How does an antibody grip a largely helical surface where leucines and aromatic rings lie among charged side chains? Covering the greasy groups releases water, but any polar group buried with them needs a new partner. Our example is an antitoxin from Bacteroidota, possibly just one domain of it.

Here is the target: MQVTTYTSFRQKLKSYLDKVRNNHTPLYVTSANGEDVVVLSKSDYESMEETFYLLKSPANASRLLQGIEAYEKGLGKERRLIEE

And here is the starting antibody Fv: VH: QVQLVQSGAEVKKPGASVKVSCKASGYSVLFAALNWVRQATGQGLEWMGWMVIFFGVAGYAQKFQGRVTMTRNTSISTAYMELSSLRSEDTAVYYCARLRPARDPGGGIYYDVWGQGTTVTVSS VL: QSVLTQPPSVSAAPGQKVTISCSGSSSNIGSNAVYWYQQLPGTAPKLLIYSNDQRPSGIPDRFSGSKSGTSATLGITGLQTGDEADYYCGTTESPGTVDMVFGGGTKLTVL

The predicted pose of the binder on its target:
């Protein structure tokens, strides 16, 4: 994540916005009063909204929980590789 | 431009494992959901599972439960699919694809960006 | 065998029209939107039709989709040699889920 101050962001606005769009990374803009903001590209924000929409489905969430349970039990990691 | 670039072709013996990578560019994979789909020779497309990248959690198709593990490294915008205990039937082209919800009523989901595919050949 | 049934192949001459069918059940096509993917030789699939009849940006209007009952149809008019590809229908097994099922694919030959 990149961090800048309000003053620096204002002075170099185009440069920071270009970095956010081109690098697809969040930019934290801090201020002395603690009212910080995060700047995201529109496409990144839309991806977050879409992913959240998918997670609202109980069927999709259940599938993820089943995957987590199997991984934590180590079922896929405990198998011997034949090529060894 | 949004792209998914996969690792190169692999030849494996039965019983081995394969790990396929899928690197995203042109968008942040951190906030996305990805799918893995395969296409066996002479057969159609088969869904293997999906991953919510931000949380590093995956859900698998019943057929692959216990043999497939999906992981990611967000610092290099890369997702991985590992398939173990390979059999000749696992010979296929493996694709990653960006999953999008259709927000229309009854719309479901679709794959708008696909990786170029990774050929995995399992032969003795 | 594929959950969704497509003819294995279709063919027509340049400039002509073809249709490709996709048959399912009340629980899949009957209840959910249908999607079509084009797979040109040696390439990954590409989204062609979404939500039964919608075209993504960049897909020409000579590609069309429709759904009726438990069947869906892809229509292609003004056939070009570059349309020679495999075509797959897909849908979800249940509304709102990520569990995709696909047809077996249809090979289009342009003669």
């Amino acid at each position: 994540m990149q961090v800048t101050t309000y003053t620096s962001f204002r002075q170099k606005l185009k440069s920071y916005l270009d970095k956010v769009r081109n690098n697809h990374t969040p930019l934290y803009v801090t201020s002395a009063n603690g009212e910080d903001v995060v700047v995201l590209s529109k496409s990144d924000y839309e991806s977050m909204e879409e992913t959240f929409y998918l997670l609202k489905s109980p069927a999709n969430a259940s599938r993820l929980l089943q995957g987590i349970e199997a991984y934590e039990k180590g079922l896929g990691k405990e198998r011997r590789l034949i090529e060894e | 431009q949004v792209q998914l670039v996969q690792s190169g072709a692999e030849v494996k013996k039965p019983g081995a494992s394969v790990k396929v990578s899928c690197k995203a560019s042109g968008y942040s994979v951190l906030f996305a959901a990805l799918n893995w789909v395969r296409q066996a020779t002479g057969q159609g497309l088969e869904w293997m599972g999906w991953m919510v990248i931000f949380f590093g959690v995956a859900g698998y198709a019943q057929k692959f439960q216990g043999r497939v593990t999906m992981t990611r490294n967000t610092s290099i915008s890369t997702a991985y699919m590992e398939l173990s205990s390979l059999r000749s039937e696992d010979t296929a082209v493996y694709y990653c694809a960006r999953l999008r919800p259709a927000r229309d009523p009854g719309g479901g989901i679709y794959y708008d960006v696909w990786g170029q595919g990774t050929t995995v050949t399992v032969s003795s | 065998q594929s959950v969704l049934t497509q003819p294995p192949s279709v063919s027509a001459a340049p400039g002509q029209k073809v249709t490709i069918s996709c048959s399912g059940s009340s629980s899949n096509i009957g209840s959910n939107a249908v999607y079509w993917y084009q797979q040109l030789p040696g390439t990954a699939p590409k989204l062609l039709i979404y939500s039964n009849d919608q075209r993504p940006s960049g897909i020409p209007d000579r590609f069309s989709g429709s759904k009726s009952g438990t069947s869906a149809t892809l229509g292609i008019t003004g056939l070009q040699t570059g349309d020679e590809a495999d075509y797959y229908c897909g849908t979800t097994e249940s509304p709102g889920t990520v569990d995709m099922v696909f047809g077996g694919g249809t090979k289009l030959t342009v003669l």

None of these binders has been made or tested; every structure and binding effect is a prediction.

H: and L: mark the heavy and light chains, numbered sequentially rather than by an antibody convention, and target residues have no prefix. Initially, CDR-H1 lies near Asp44 and Ser47, CDR-H3 meets Glu50 and Leu54, CDR-H2 reaches from Thr51 to Ile68, and CDR-L3 meets Asn60 and Arg63. A script picks substitutions and applies them to the best design so far, which we call the template and use for each comparison.

## Design 1

We begin with H:Trp50Leu and H:Arg100Lys, and the modelled interaction gets much weaker. In the template, the CDR-H2 tryptophan rests against Leu54, Asn60 and Leu64, while the CDR-H3 arginine forms a salt bridge with Glu50. The variant cannot be placed reliably. Keeping hydrophobicity and charge may not be enough when shape and reach change.

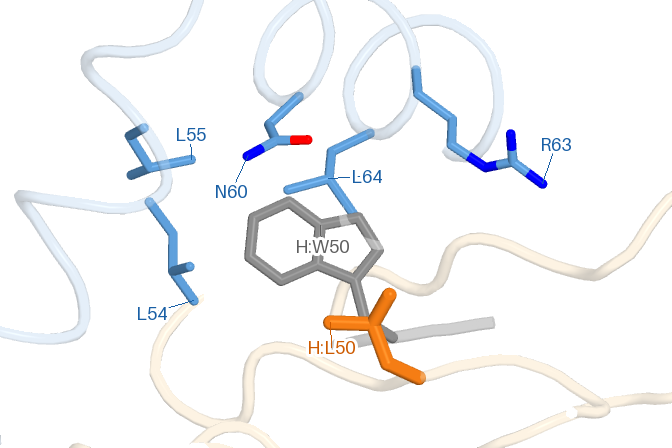
H:Trp50Leu is shown with the old side chain in gray, the new in orange, and target residues including Leu54, Asn60 and Leu64 in blue. Throughout, dashed lines are the polar contacts of just the one model drawn; the text follows the consensus of the predictions, so the two can differ.

## Design 2

H:Ala33Leu with H:Pro101His is predicted to improve binding. In CDR-H1, alanine only grazes Thr51 and Leu54, whereas leucine settles against Leu54 and Leu55, plausibly covering more hydrophobic surface. In CDR-H3, histidine keeps proline's contacts with Glu50, Tyr53 and Leu54 and adds a backbone hydrogen bond to Glu50. Proline has no amide hydrogen to donate. The binder also shifts, and either substitution could be responsible for the gain. This becomes the template.

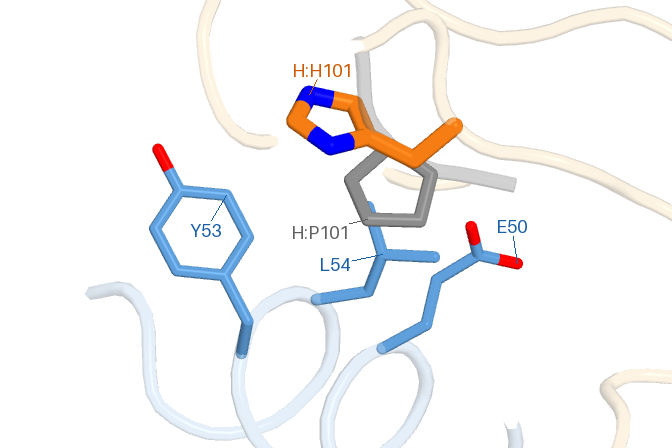
H:Pro101His appears beside Glu50, Tyr53 and Leu54.

## Design 3

The combination of H:Leu30Asp, H:Leu33Pro, H:His101Lys and L:Thr97Ser is expected to hurt. H:Pro33 touches Thr51 instead of the leucine pair, and H:Lys101 keeps the backbone bond but lets go of Leu54. H:Asp30 loses a faint contact around Pro26, while L:Ser97 stays marginal. Poorer hydrophobic coverage is a reasonable explanation, even though H:Trp50 regains Leu54.

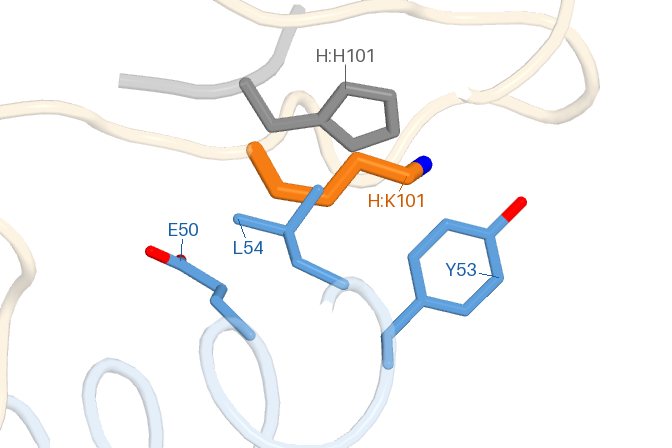
H:His101Lys is drawn with Glu50, Tyr53 and Leu54.

## Design 4

Next come H:Phe31Glu, H:Leu33Ile, H:His101Val and H:Ile109Leu, which are predicted to impair binding severely. No dependable complex emerges, so we reason from the template. There H:Phe31 lies against Pro26, Leu40, Asp44, Ser47 and Met48, and glutamate would bring a negative charge among greasy groups and beside another acid. It is a natural suspect, but the other substitutions all alter neighbours of Leu54.

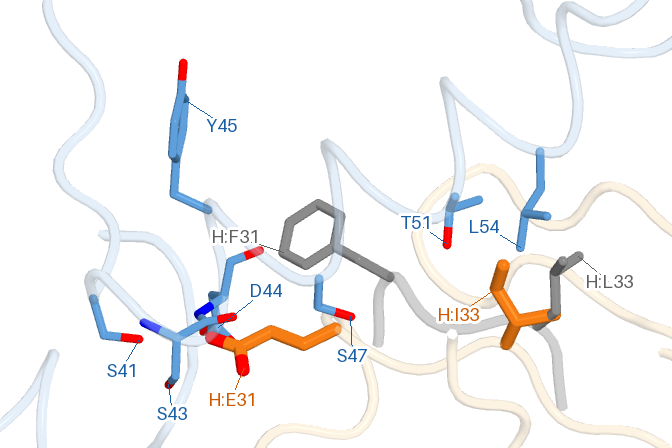
H:Phe31Glu and H:Leu33Ile are laid onto the template's pose near Asp44, Ser47, Thr51 and Leu54.

## Design 5

With H:Val29Ser, H:Ile53Arg, L:Glu93Gly and L:Gly96Asp, the modelled interaction gets stronger. Where valine has no lasting contact, H:Ser29 hydrogen-bonds to Asp44 and Ser47. The binder repositions, and H:Tyr27 takes over from H:Ser28 at His24 and Asp44. H:Arg53, like the isoleucine, stays clear of the target.

Meanwhile, L:Gly93 gives up a salt bridge to Arg63, and L:Asp96 only brushes Lys56 and Ser57, without glycine's backbone bonds to Ser57 and Asn60. Perhaps the hydroxyl network in CDR-H1 outweighs these losses. All four substitutions enter the template.

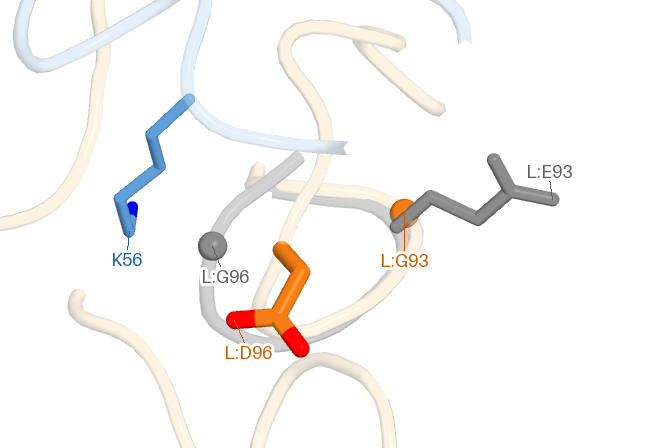
L:Gly96Asp and L:Glu93Gly are shown with Lys56, the old binder laid onto the new pose.

## Design 6

H:Ala32Met, H:Tyr111Leu, L:Ala33Ser and L:Asp96Asn together are expected to hurt badly. In the template, H:Ala32 skims Ser47 and Thr51, L:Asp96 is peripheral, and the others make no steady contact. Methionine might crowd CDR-H1, or the tyrosine might support CDR-H3, but the variant has no trustworthy placement and the contacts do not explain the result.

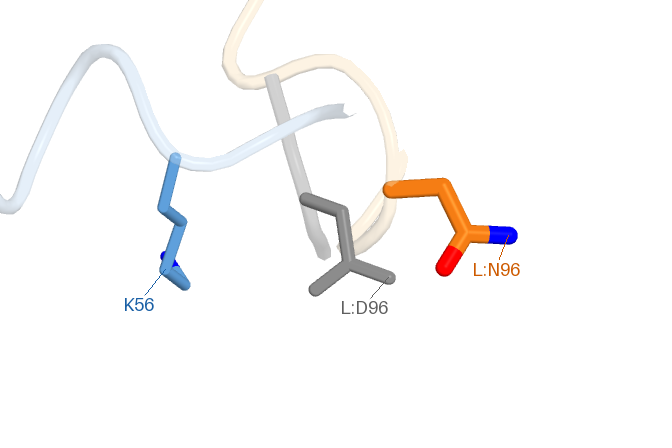
L:Asp96Asn is overlaid on the template's pose beside Lys56.

## Design 7

After H:Ala58Leu, H:Arg100Gly, L:Asp96Glu and L:Val98Phe, the modelled interaction is far weaker. Glycine removes the salt bridge to Glu50. As the binder shifts, L:Phe98 meets Asn60 in place of valine's partners, Leu54 and Leu55. H:Leu58 remains at the fringe of Arg63, and L:Glu96 finds no partner. Lost charge pairing and lost hydrophobic contact may both contribute.

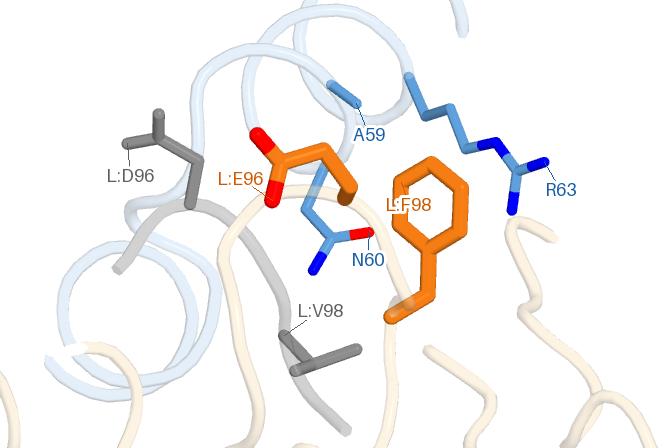
L:Val98Phe and L:Asp96Glu appear with Ala59, Asn60 and Arg63, the old binder superimposed on the new pose.

## Design 8

Pairing H:Tyr27Arg with H:Ala58Leu is predicted to impair binding greatly. The template's tyrosine leans on His24 and hydrogen-bonds to Ser43 and Asp44. Arginine might seem a good match for that aspartate, yet no convincing bound arrangement appears. The geometry of ring and hydroxyl may matter more than charge, although the bulkier H:Leu58 near Arg63 could also be responsible.

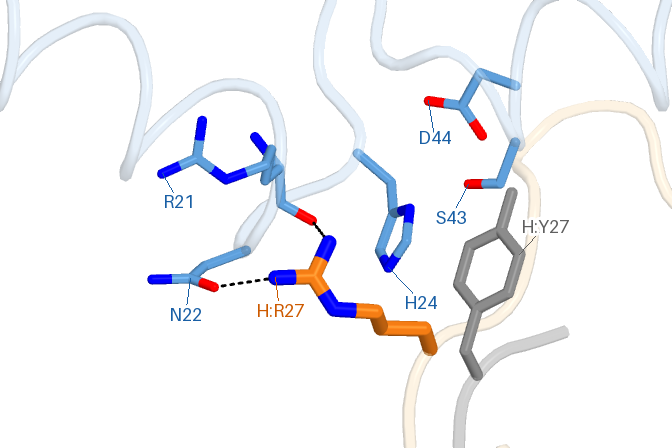
H:Tyr27Arg is shown near His24, Ser43 and Asp44.

## Design 9

Now take H:Phe31Arg, H:Leu33Ile, H:Phe54Trp and L:Asp96Ser: the modelled interaction gets much weaker. H:Arg31 gains a salt bridge to Asp44 and hydrogen bonds to His24, but leaves Pro26, Leu40 and Met48. H:Trp54 swaps Pro26 and Tyr71 for Asp44, Ser47 and Met48, H:Ile33 loses Leu55, and the L:Ser96 backbone bonds to Ser57. In this rearranged complex, H:Tyr27 and H:Ser29 no longer bond to Asp44. The new polar contacts apparently cannot repay what they displace.

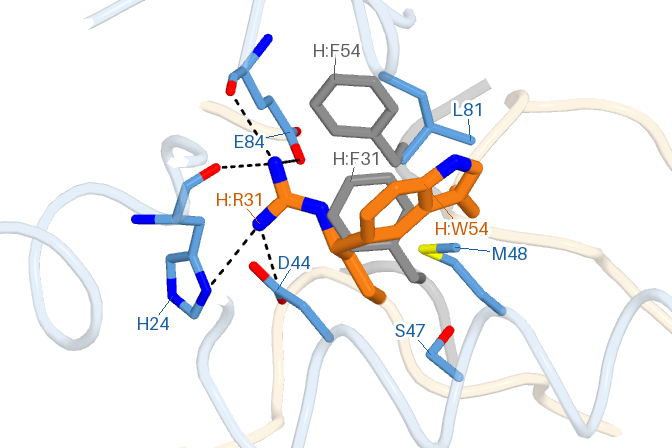
H:Phe31Arg and H:Phe54Trp are drawn with His24, Asp44, Ser47 and Met48, the old binder laid onto the new pose.

## Design 10

H:His101Val plus L:Gln54Glu is expected to hurt a great deal. The variant's placement is uncertain. Since the CDR-L2 glutamine has no stable target contact, suspicion falls on losing the histidine's fit against Glu50, Tyr53 and Leu54. Valine still has an amide hydrogen, but its short, branched side chain may suit this loop poorly.

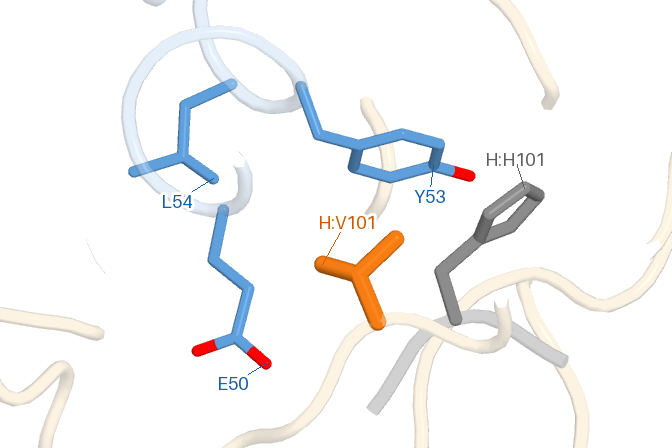
H:His101Val sits beside Glu50, Tyr53 and Leu54.

## Design 11

H:Val57Leu and L:Asp96Glu are predicted to impair binding. The longer CDR-H2 side chain keeps Arg63 and Leu64 but loses Gly67, while L:Glu96 gains a backbone bond to Asn60. The binder moves, and over in CDR-H1, H:Ser28 replaces H:Tyr27 and H:Ser29 at Asp44. Small additions on one side seem able to unsettle hydrogen bonds on the other.

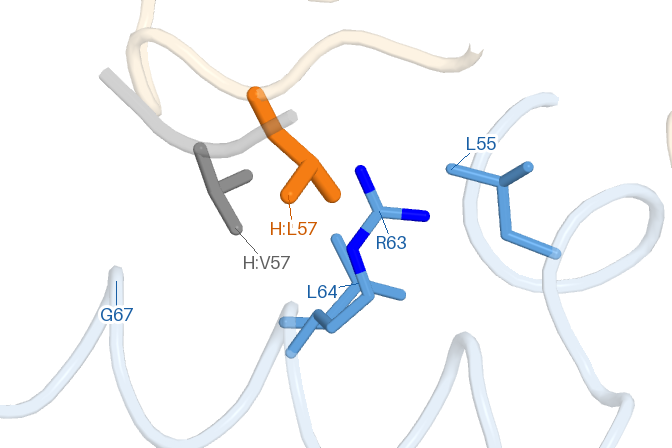
H:Val57Leu is shown among Leu55, Arg63, Leu64 and Gly67.

## Design 12

With H:Tyr27Asn, H:Ser29Gly, H:Leu99Arg and L:Asp96Gln, the modelled interaction weakens sharply. The CDR-H1 hydroxyls that serve Asp44 are gone, a charge replaces the CDR-H3 leucine touching Leu54, and the acid near Lys56 is neutralized. Any of these could be costly, and without a reliable structure we cannot say more.

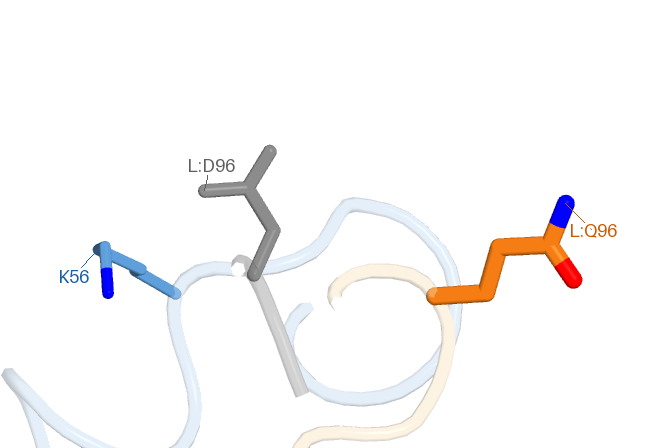
L:Asp96Gln is placed on the template's pose next to Lys56.

## Design 13

In CDR-L3, L:Thr97Ser and L:Met100Gln are expected to help. Neither original residue holds the target, and afterwards only the serine grazes Leu54. The gains appear elsewhere: H:Leu33 makes a backbone bond to Thr51, H:Ile109 closes on Leu54, and L:Asp96 settles against Lys56. That suggests an indirect effect on how the loops sit. Both substitutions join the template.

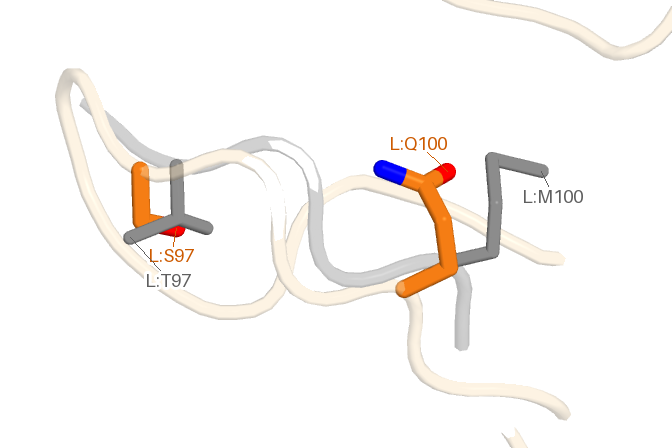
L:Thr97Ser and L:Met100Gln are shown with no target residue close enough to draw.

## Design 14

Combining H:Tyr27Ile and H:Ala58Leu makes the modelled interaction weaker. Isoleucine cannot reproduce tyrosine's hydrogen bonds to Ser43 and Asp44, and it scarcely reaches His24. H:Leu58 loses alanine's backbone bond to Arg63. The binder shifts, and H:Ser29 releases Asp44 and Ser47. H:Ser28 picks up Asp44, but that seems to be incomplete compensation.

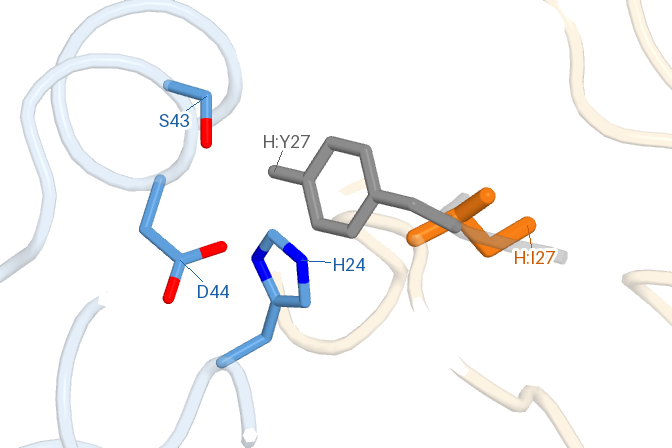
H:Tyr27Ile appears with His24, Ser43 and Asp44.

## Design 15

H:Phe55Met with L:Val98Tyr is predicted to impair binding heavily. In the template, the CDR-H2 phenylalanine nestles among Phe52, Ile68 and Tyr71, and the valine touches Leu55. Flexible methionine may be a poor replacement for a flat ring, and tyrosine may be too large for valine's space. These remain inferences, since no credible complex is obtained.

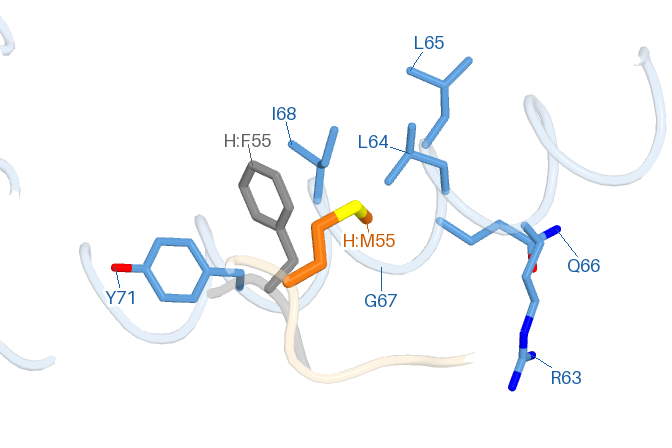
H:Phe55Met is laid onto the template's pose near Leu64, Gly67, Ile68 and Tyr71.

## Design 16

The set H:Tyr27Ile, H:Leu33Tyr, H:Val57Tyr and H:His101Leu is expected to hurt severely. It removes the tyrosine bonds to Ser43 and Asp44 and replaces the histidine beside Glu50. It also puts large rings where aliphatic side chains meet Leu54, Leu55 and Leu64. Crowding is plausible, though the bound geometry is unresolved.

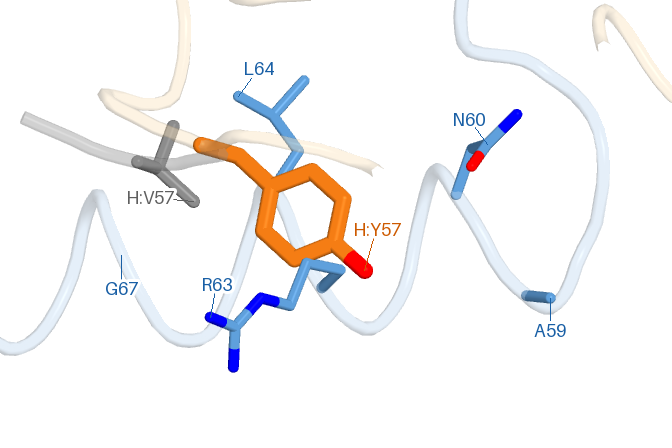
H:Val57Tyr is overlaid on the template's pose beside Asn60, Arg63, Leu64 and Gly67.

## Design 17

Given H:Phe31Met, H:Phe54Met, H:Val57Leu and H:Arg103Lys, the modelled interaction becomes far weaker. H:Met31 keeps most of the ring's partners but misses Leu40, and H:Leu57 loses Arg63. H:Met54 retains Pro26 and Tyr71 and adds Thr25, while H:Lys103 stays peripheral. Hydrogen bonds also disappear from H:Ser29 and H:Ala32 to Ser47, and from H:Leu33 to Thr51. Several conservative changes may add up to a loosely seated CDR-H1.

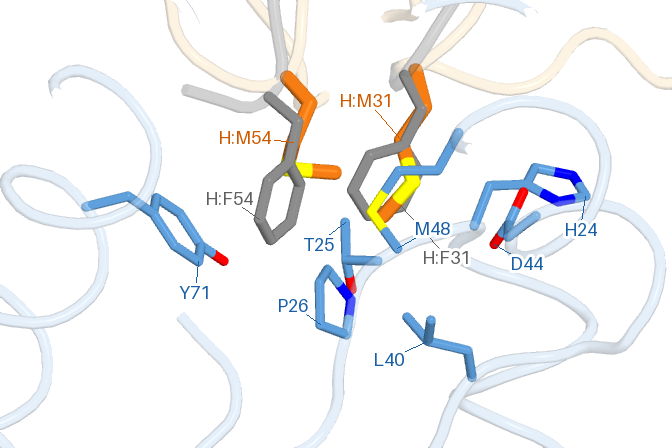
H:Phe31Met and H:Phe54Met are drawn with Pro26, Leu40, Met48 and Tyr71.

## Design 18

H:Phe55Ile and H:Arg100Asp are predicted to impair binding drastically. Isoleucine removes the ring beside Phe52 and Tyr71, and aspartate offers Glu50 a like charge in place of a salt-bridge partner. The variant cannot be positioned with confidence, but repulsion and poorer packing are both reasonable explanations.

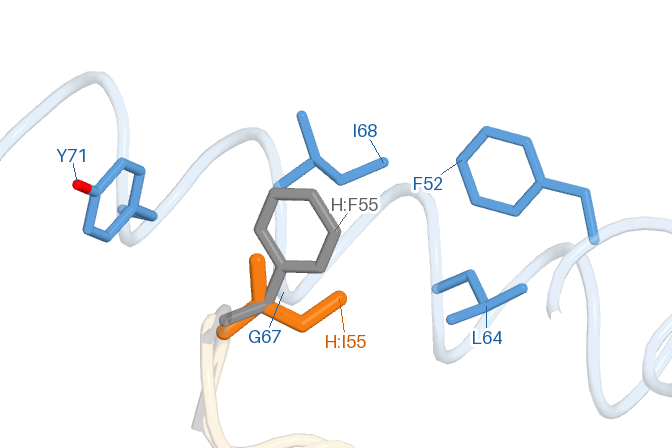
H:Phe55Ile is shown with Phe52, Ile68 and Tyr71.

## What the predictions favor

The best overall is design 13, predicted to bind far better than the start. It carries H:Val29Ser, H:Ala33Leu, H:Ile53Arg, H:Pro101His, L:Glu93Gly, L:Gly96Asp, L:Thr97Ser and L:Met100Gln.

Here is its sequence: VH: QVQLVQSGAEVKKPGASVKVSCKASGYSSLFALLNWVRQATGQGLEWMGWMVRFFGVAGYAQKFQGRVTMTRNTSISTAYMELSSLRSEDTAVYYCARLRHARDPGGGIYYDVWGQGTTVTVSS VL: QSVLTQPPSVSAAPGQKVTISCSGSSSNIGSNAVYWYQQLPGTAPKLLIYSNDQRPSGIPDRFSGSKSGTSATLGITGLQTGDEADYYCGTTGSPDSVDQVFGGGTKLTVL

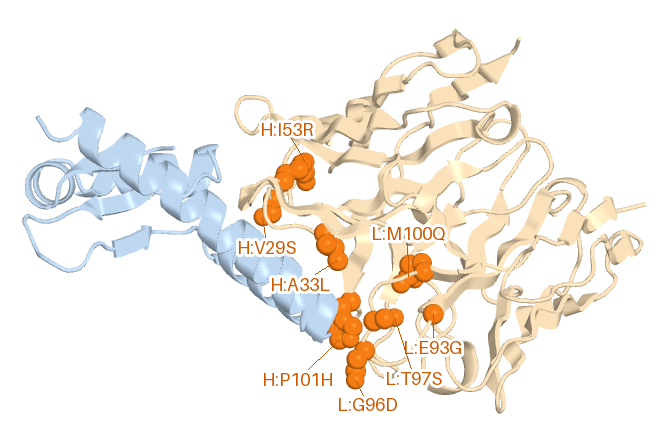
The whole final complex shows the target in pale blue and the binder in pale orange, with side chains that differ from the start as orange spheres.

The interface is confidently modelled and belongs mostly to the heavy chain. Because substitutions always come in groups, the preferences at single positions are inferences.

Around Ser43, Asp44 and Ser47, the predictions favor hydroxyl side chains, supplied by H:Tyr27 and H:Ser29. They favor aromatic rings on the broad patches: H:Phe31 at Leu40 and Met48, H:Trp50 at Leu55 and Asn60, and H:Phe54 and H:Phe55 around Tyr71. The central Leu54 and Leu55 suit aliphatic cover from H:Leu33, H:Ile109 and L:Val98. Glu50 takes a positive partner, H:Arg100, and a backbone bond from H:His101, while Lys56 pairs with the acidic L:Asp96. Near Arg63, compact H:Val57 and H:Ala58 are preferred.

The predictions argue against putting charges on the hydrophobic patches, trading those rings for flexible or branched chains, enlarging the compact residues, or removing the positive charge beside Glu50. They also disfavor new contacts that come at the cost of the CDR-H1 hydrogen bonds.